# Editing a minibinder against a putative Ig domain-containing protein

The target is a putative Ig domain-containing protein from Pseudomonadota.

Target sequence: MTVTTGNEAPVVSGTIAAQSIAQGGSLNVTIPTGTFTDPDGDTLTLSATLADGTALPAWLSFNPATGTFSGTPANGDVGNLTIKITATDGSNASVSTTFGLTVTNVNDAPVVSGTIAAQSIAQGGSLNVTIPAGTFTDPDGDTLTLSATLADGSPLPSWITFNAATGTFSGTPANGDVGSLTIKITATDGSNASVSTTFGLT

Starting binder: SKRLRRIEQLIREIQVDLEMLEGMQDMLMEMMEALLAQLQGKPTPGNGDRNRMRQIRNQYRYVRINANYIRELFEELFEEIAQL

Co-folded model of the target and the binder:
Amino acid sequence: MTVTTGNEAPVVSGTIAAQSIAQGGSLNVTIPTGTFTDPDGDTLTLSATLADGTALPAWLSFNPATGTFSGTPANGDVGNLTIKITATDGSNASVSTTFGLTVTNVNDAPVVSGTIAAQSIAQGGSLNVTIPAGTFTDPDGDTLTLSATLADGSPLPSWITFNAATGTFSGTPANGDVGSLTIKITATDGSNASVSTTFGLT
Amino acid sequence: SKRLRRIEQLIREIQVDLEMLEGMQDMLMEMMEALLAQLQGKPTPGNGDRNRMRQIRNQYRYVRINANYIRELFEELFEEIAQL
């Protein structure tokens, strides 16, 4: 049998537009039909890597059957990267093209990740409670500065001392201090974003 | 011809990747400026500052990857031109 034409490599016949997504957003983009064509009409197998052939970041998935990129980037994925798509025919001839993908920063406020149990002080007793580790978390990993007020934002009663470094409330109520209070703790990150939670004190 | 078609394709790809490299370098510069601003007045870096430092390292890696890919495309382009 005489074979006249050798393998013709696939060709890039279209462009893939640059993509931009904020951290926390959901990417879902399909490369355009016809981005690659094969002069011989062969079916093409698609693959996706970084430009140097290494694996895509873990947050980013590629479905070769549909040509679809998907995923949700986190703060650590902020950056601008180049994605390489390679089309390969049945004879292992291939061609590649690239597009830019930008993950933009979103300033993430701290979040409340735990609860602070209501506190009761026995008659004649003293307050001594430390905010549990992990009550507040920061998606950016910043150290949080704690402060405390009453629920309406007014200062704590003078008998209550709050140690912001340890997250510890302490003090001994005097005769007139009997009653229920709602304490508000506020965590503030280095960008002055903040979140608050409360607990009851009786 | 197939060769001329390949040469044209390489040129277009290089142009796109050069534009992407410019954007990647701009983002790296912006990250560095942001880190300098957030460090100002601090006695020690916090965890968020260390996160930014890791983002800068990662962005630099992407810049290097793209720049090396552009070098490879130019090498292929000059090989194709040499065979005209």

All structures and effects of edits described here are computed predictions, not measurements.

Round 1. For the starting binder, does R6W/Q59M belong under stronger predicted binding, weaker, or no change? Result: Weaker. In binder helix 1, W6 reaches target M1, V3 and V95, where arginine only grazed V95. In helix 2, M59 stays against target G79 and N80 but loses glutamine's hydrogen bond to the N80 backbone. That loss may outweigh the new contacts, though the edits are not separated. The starting design remains the current lead.

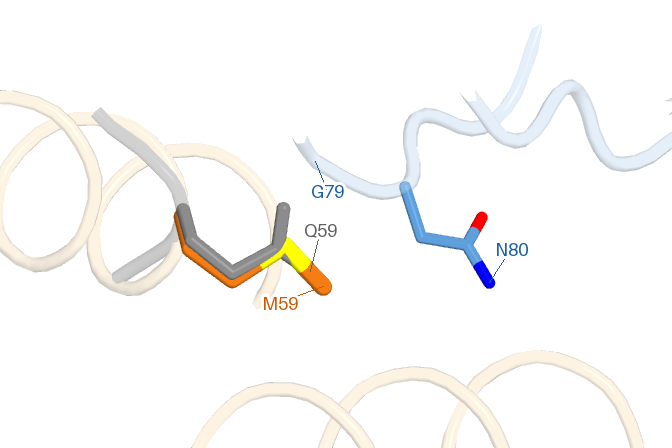
Q59M beside target G79 and N80, with the old side chain gray, the new one orange and target residues blue. Throughout, dashed lines are the polar contacts of just the one model drawn; only those that persist from model to model count as bonds in the text.

Round 2. Would M27F help or hurt the predicted interaction? Result: Help. This helix 1 position lies against target G79, N80 and T102, and phenylalanine extends the contact to V78. A broad ring probably covers the surface around a glycine better than a flexible methionine does. M27F joins the current lead.

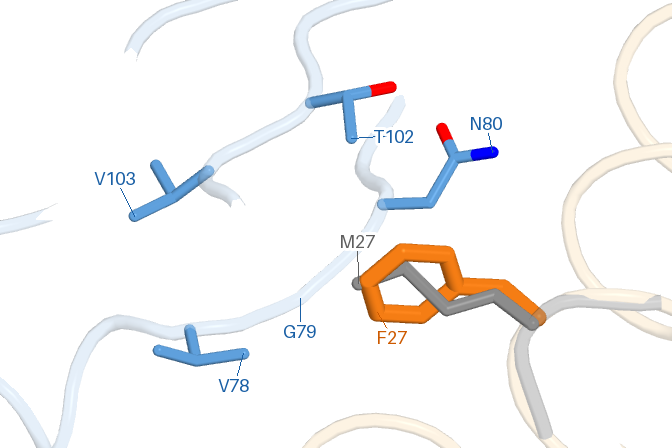
M27F with target V78, G79, N80, T102 and V103.

Round 3. Should we expect G46S to boost binding? Result: No, expect about the same. Glycine in the binder's connecting loop has no lasting target contact, and serine only brushes target D142. The edit is dropped.

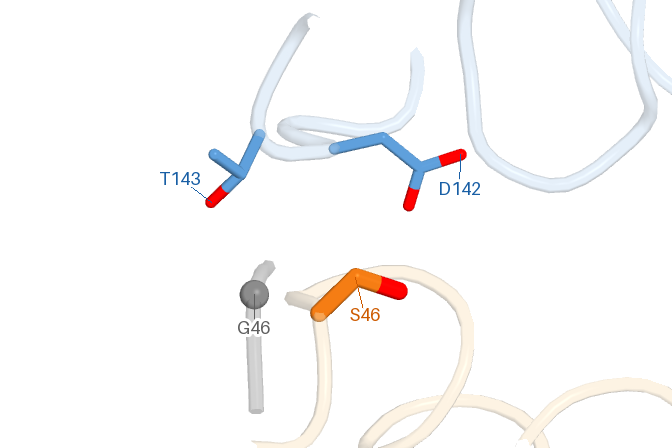
G46S near target D142 and T143.

Round 4. Is G48L/Q59S predicted to make a stronger binder, a weaker one, or neither? Result: A weaker one. Early in helix 2, position 48 loses its backbone hydrogen bond to target D142. S59 gives up glutamine's contacts with target G79 and N80, probably being too short to reach. The binder shifts, and its M20 leaves target T82, T98 and F99. Either edit could be responsible, and neither is kept.

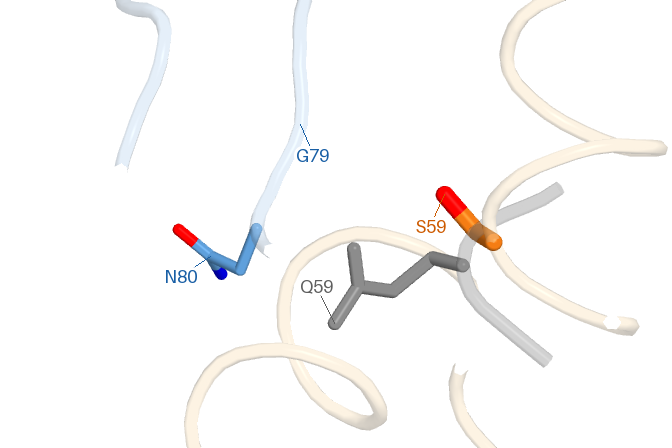
Q59S beside target G79 and N80.

Round 5. Does F27L/R61M help or hurt in the prediction? Result: It hurts. L27 retains target G79 and N80 but loses V78 and T102. In helix 2, M61 gives up only arginine's faint contact with target L50 and T54. Losing the ring is the likelier cause, consistent with round 2, so the current lead stands.

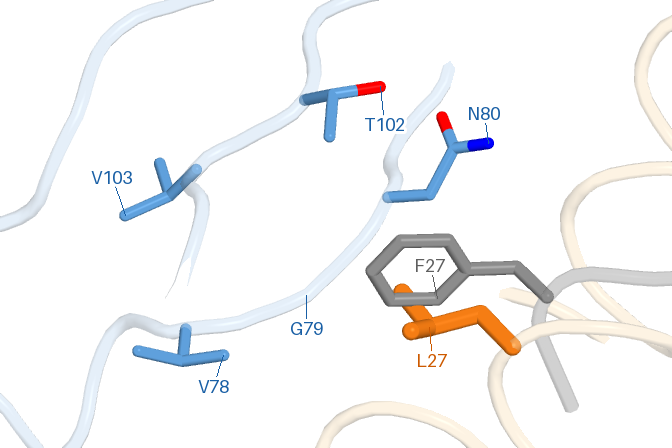
F27L with target V78, G79, N80, T102 and V103.

Round 6. Is a binding gain expected from D17N/R52N? Result: No, little changes. N17 in helix 1 preserves aspartate's hydrogen bond to target T98, suggesting that this bond needs no negative charge. N52 in helix 2 loses only a marginal contact with target N105. The pair is not adopted.

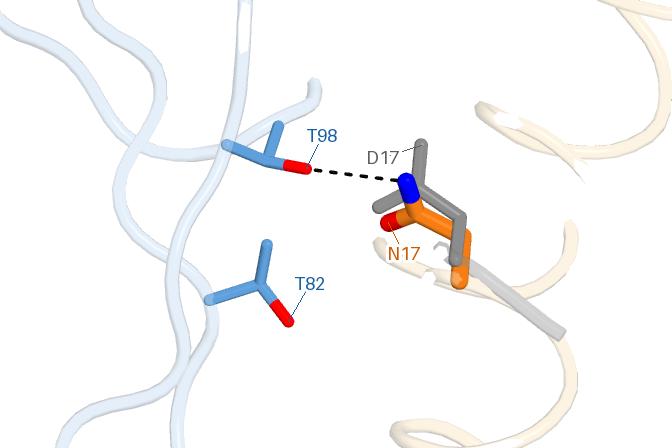
D17N near target T82 and T98.

Round 7. Where does Q9F/Y62E fall: stronger predicted binding, weaker, or unchanged? Result: Far weaker. F9 in helix 1 turns glancing contacts into packing against target V12 and V95. E62 in helix 2 still touches target L81, but puts a charge where an aromatic ring met that leucine, a plausible cost. Binder M20 also loses target T82, and binder F27 loses T102. Both edits are discarded.

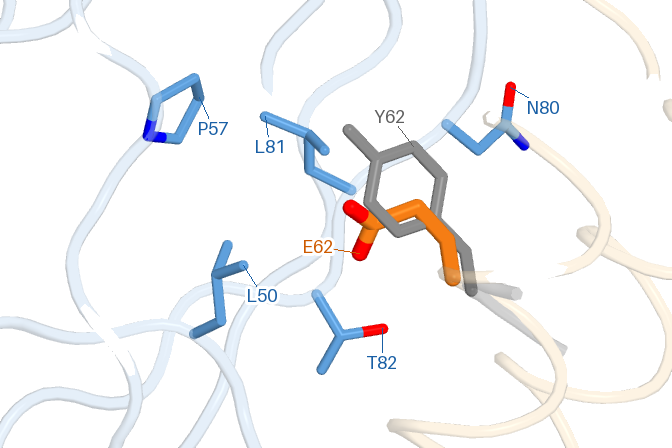
Y62E with target L50, P57, N80, L81 and T82.

Round 8. Would M31F improve or impair the modelled interaction? Result: Impair it. Methionine in helix 1 rests against target V78, and phenylalanine touches both V78 and G79. The contacts do not explain the decline, though a rigid ring may fit poorly one turn from binder F27. M31 stays.

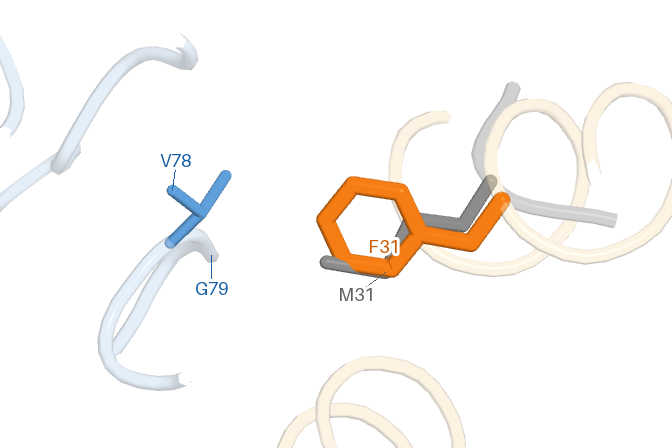
M31F beside target V78 and G79.

Round 9. Should Q9R be expected to strengthen binding? Result: No, expect no real change. Like glutamine, arginine only skims target V11 and V95. Binder E13 loses its hydrogen bonds to target T97 and the T98 backbone, apparently at little cost. The current lead is unchanged.

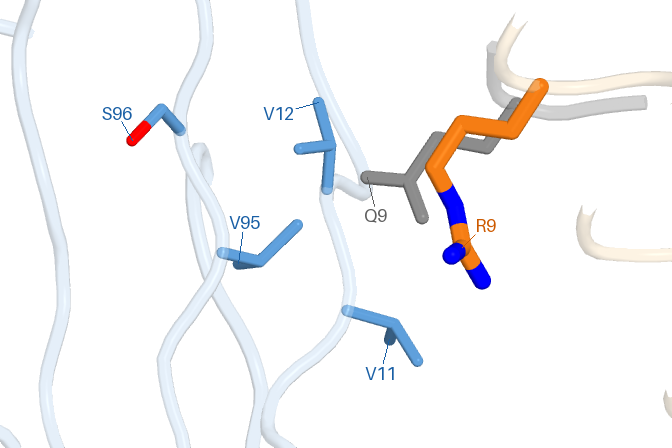
Q9R near target V11, V12, V95 and S96.

Round 10. Is predicted binding with R6M/Q9M stronger, weaker or similar? Result: Similar. M6 loses arginine's slight contact with target V95, which M9 merely brushes. Binder E13 again loses its bonds, while binder I65 gains target L50. This end of helix 1 seems peripheral, and neither edit is retained.

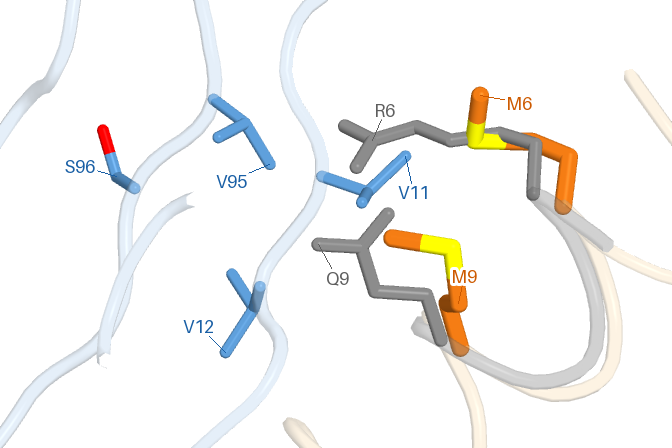
Q9M and R6M near target V11, V12, V95 and S96.

Round 11. Is Q55Y predicted to help or hurt? Result: Hurt. In helix 2, tyrosine keeps glutamine's hydrogen bonds to the side chain and backbone of target N75. However, it lies against target N75 and G76 instead of V78, and binder M31 loses V78 too. Uncovering that valine may explain the decline. Q55 stays.

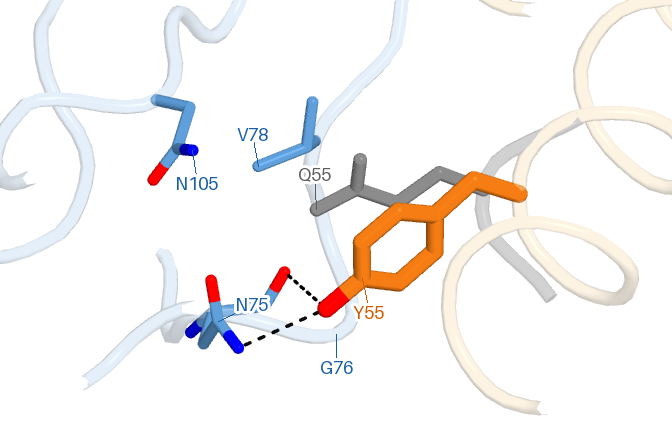
Q55Y with target N75, G76, V78 and N105.

Round 12. Should we expect a boost from M24Q/G48S? Result: Yes, a boost is likely. Q24 in helix 1 stays against target N80 and trades contact with L81 for a hydrogen bond to T82, while binder N66 loses its own bond to T82. S48 hydrogen-bonds to target D142 and S191, where glycine offered only a backbone bond to D142. Both edits give polar target groups a partner, so either could contribute. Both enter the current lead.

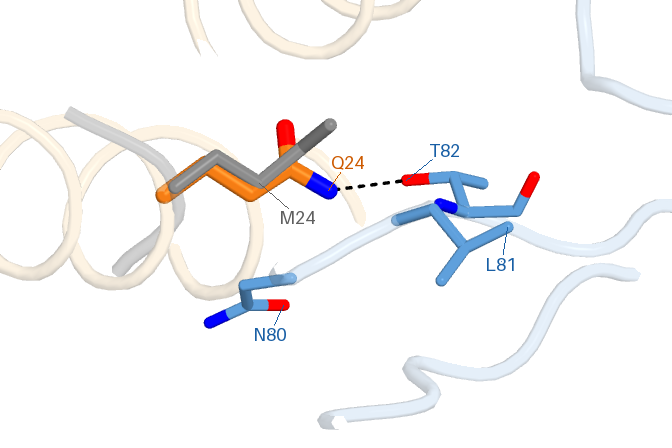
M24Q beside target N80, L81 and T82.

Round 13. Does A34E count as stronger, weaker or unchanged in predicted binding? Result: Essentially unchanged. Neither alanine nor glutamate at this helix 1 position makes a steady target contact, so the new charge seems to lack a partner. A34 stays.

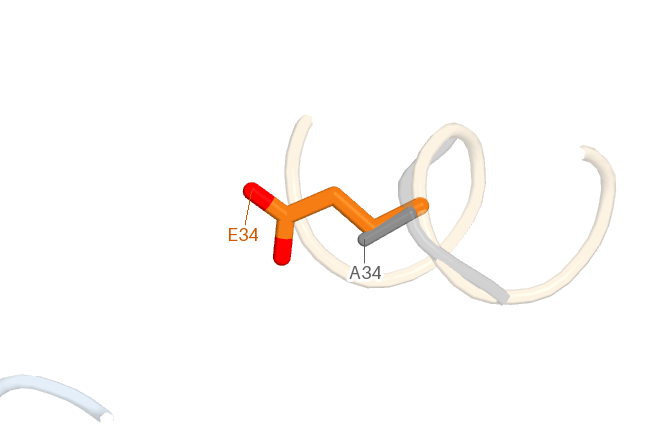
A34E, with no target residue close enough to be drawn.

Round 14. Would D17Q/N68R help or hurt the computed interaction? Result: Help. Q17 maintains the hydrogen bond to target T98. In helix 2, N68 had no steady contact, whereas the longer, positive R68 forms a salt bridge with target D52. Binder Y62 and I65 also gain target L50 and binder N58 bonds to the V78 backbone, although contacts with target T97 and K84 disappear. The salt bridge is an appealing explanation, but is not tested alone. Both edits are carried forward.

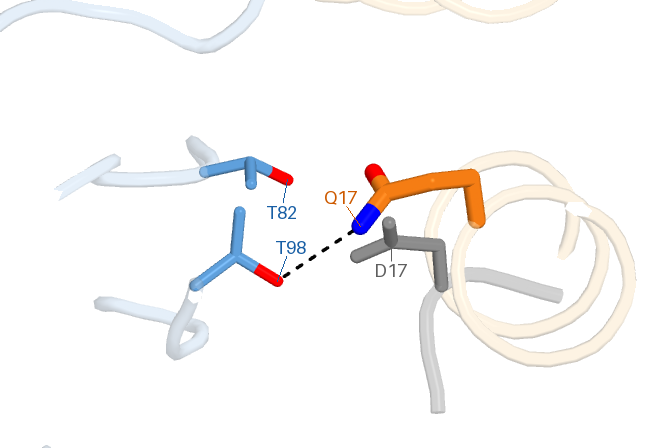
D17Q near target T82 and T98.

Round 15. Is Q38R/S48G expected to raise affinity? Result: No, expect about the same. In helix 1, Q38 rested against target S191, while R38 hydrogen-bonds to it and forms a salt bridge with target D142. Meanwhile, G48 loses serine's bonds to D142, and binder N47 loses its bonds to target D140 and D142. Gains and losses on this acidic loop may cancel. The current lead stands.

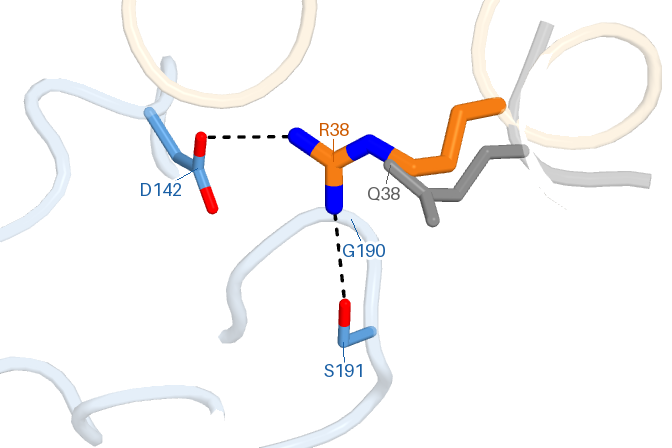
Q38R with target D142, G190 and S191.

Round 16. Does Q9E make predicted binding stronger, weaker or no different? Result: No real difference. In the current lead, position 9 has no lasting target contact, and glutamate adds none. Q9 stays.

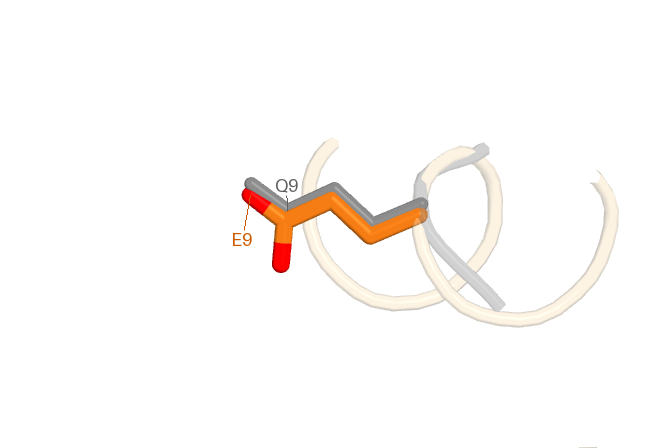
Q9E, with no target residue close enough to be drawn.

Round 17. Does S48G/E72Q help or hurt the predicted interaction? Result: Neither, really. G48 keeps the backbone bond to target D142 but loses the side-chain bond. In helix 2, Q72 grazes target D52, where glutamate had no steady contact. With round 15, this hints that serine is dispensable and Q24 mattered more in round 12, though companion edits cloud both comparisons. Neither edit is kept.

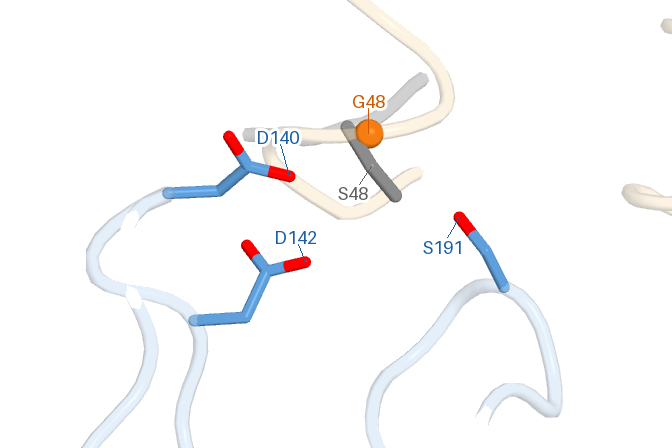
S48G near target D140, D142 and S191.

The best design comes from round 14 and carries D17Q/M24Q/M27F/G48S/N68R. It is predicted to bind far better than the start, with a confidently modelled interface.

Final binder: SKRLRRIEQLIREIQVQLEMLEGQQDFLMEMMEALLAQLQGKPTPGNSDRNRMRQIRNQYRYVRINARYIRELFEELFEEIAQL

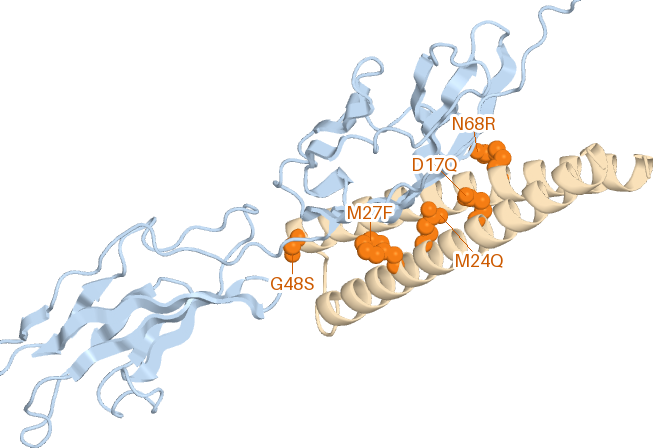
The final complex, with the target pale blue, the binder pale orange and side chains that differ from the start as orange spheres.

What does this target want from a binder? The predictions favor close coverage of target V78 through T82 and the neighboring T98 through T102. On binder helix 1, that means an aromatic ring at 27, the only gain traced to a single edit, flanked by M20 and M31. Polar side chains at 17 and 24 supply hydrogen bonds to target T98 and T82.

On helix 2, the predictions favor glutamines at 55 and 59, which combine packing with hydrogen bonds to target N75 and N80. Binder Y62 and I65 cover target L81 and L50, and a long positive side chain at 68 complements target D52. A small residue at 48, glycine or serine, suits the target's D142 loop.

The predictions argue against aromatic replacements at binder 31 and 55. Less certainly, because they come in paired edits, they disfavor leucine at 27 or 48, losing glutamine at 59, and glutamate at 62. That last edit is the main suspect in round 7, since position 9 tolerates arginine, methionine and glutamate. The edits tried at binder 6, 9, 34 and 46 bring no predicted gain.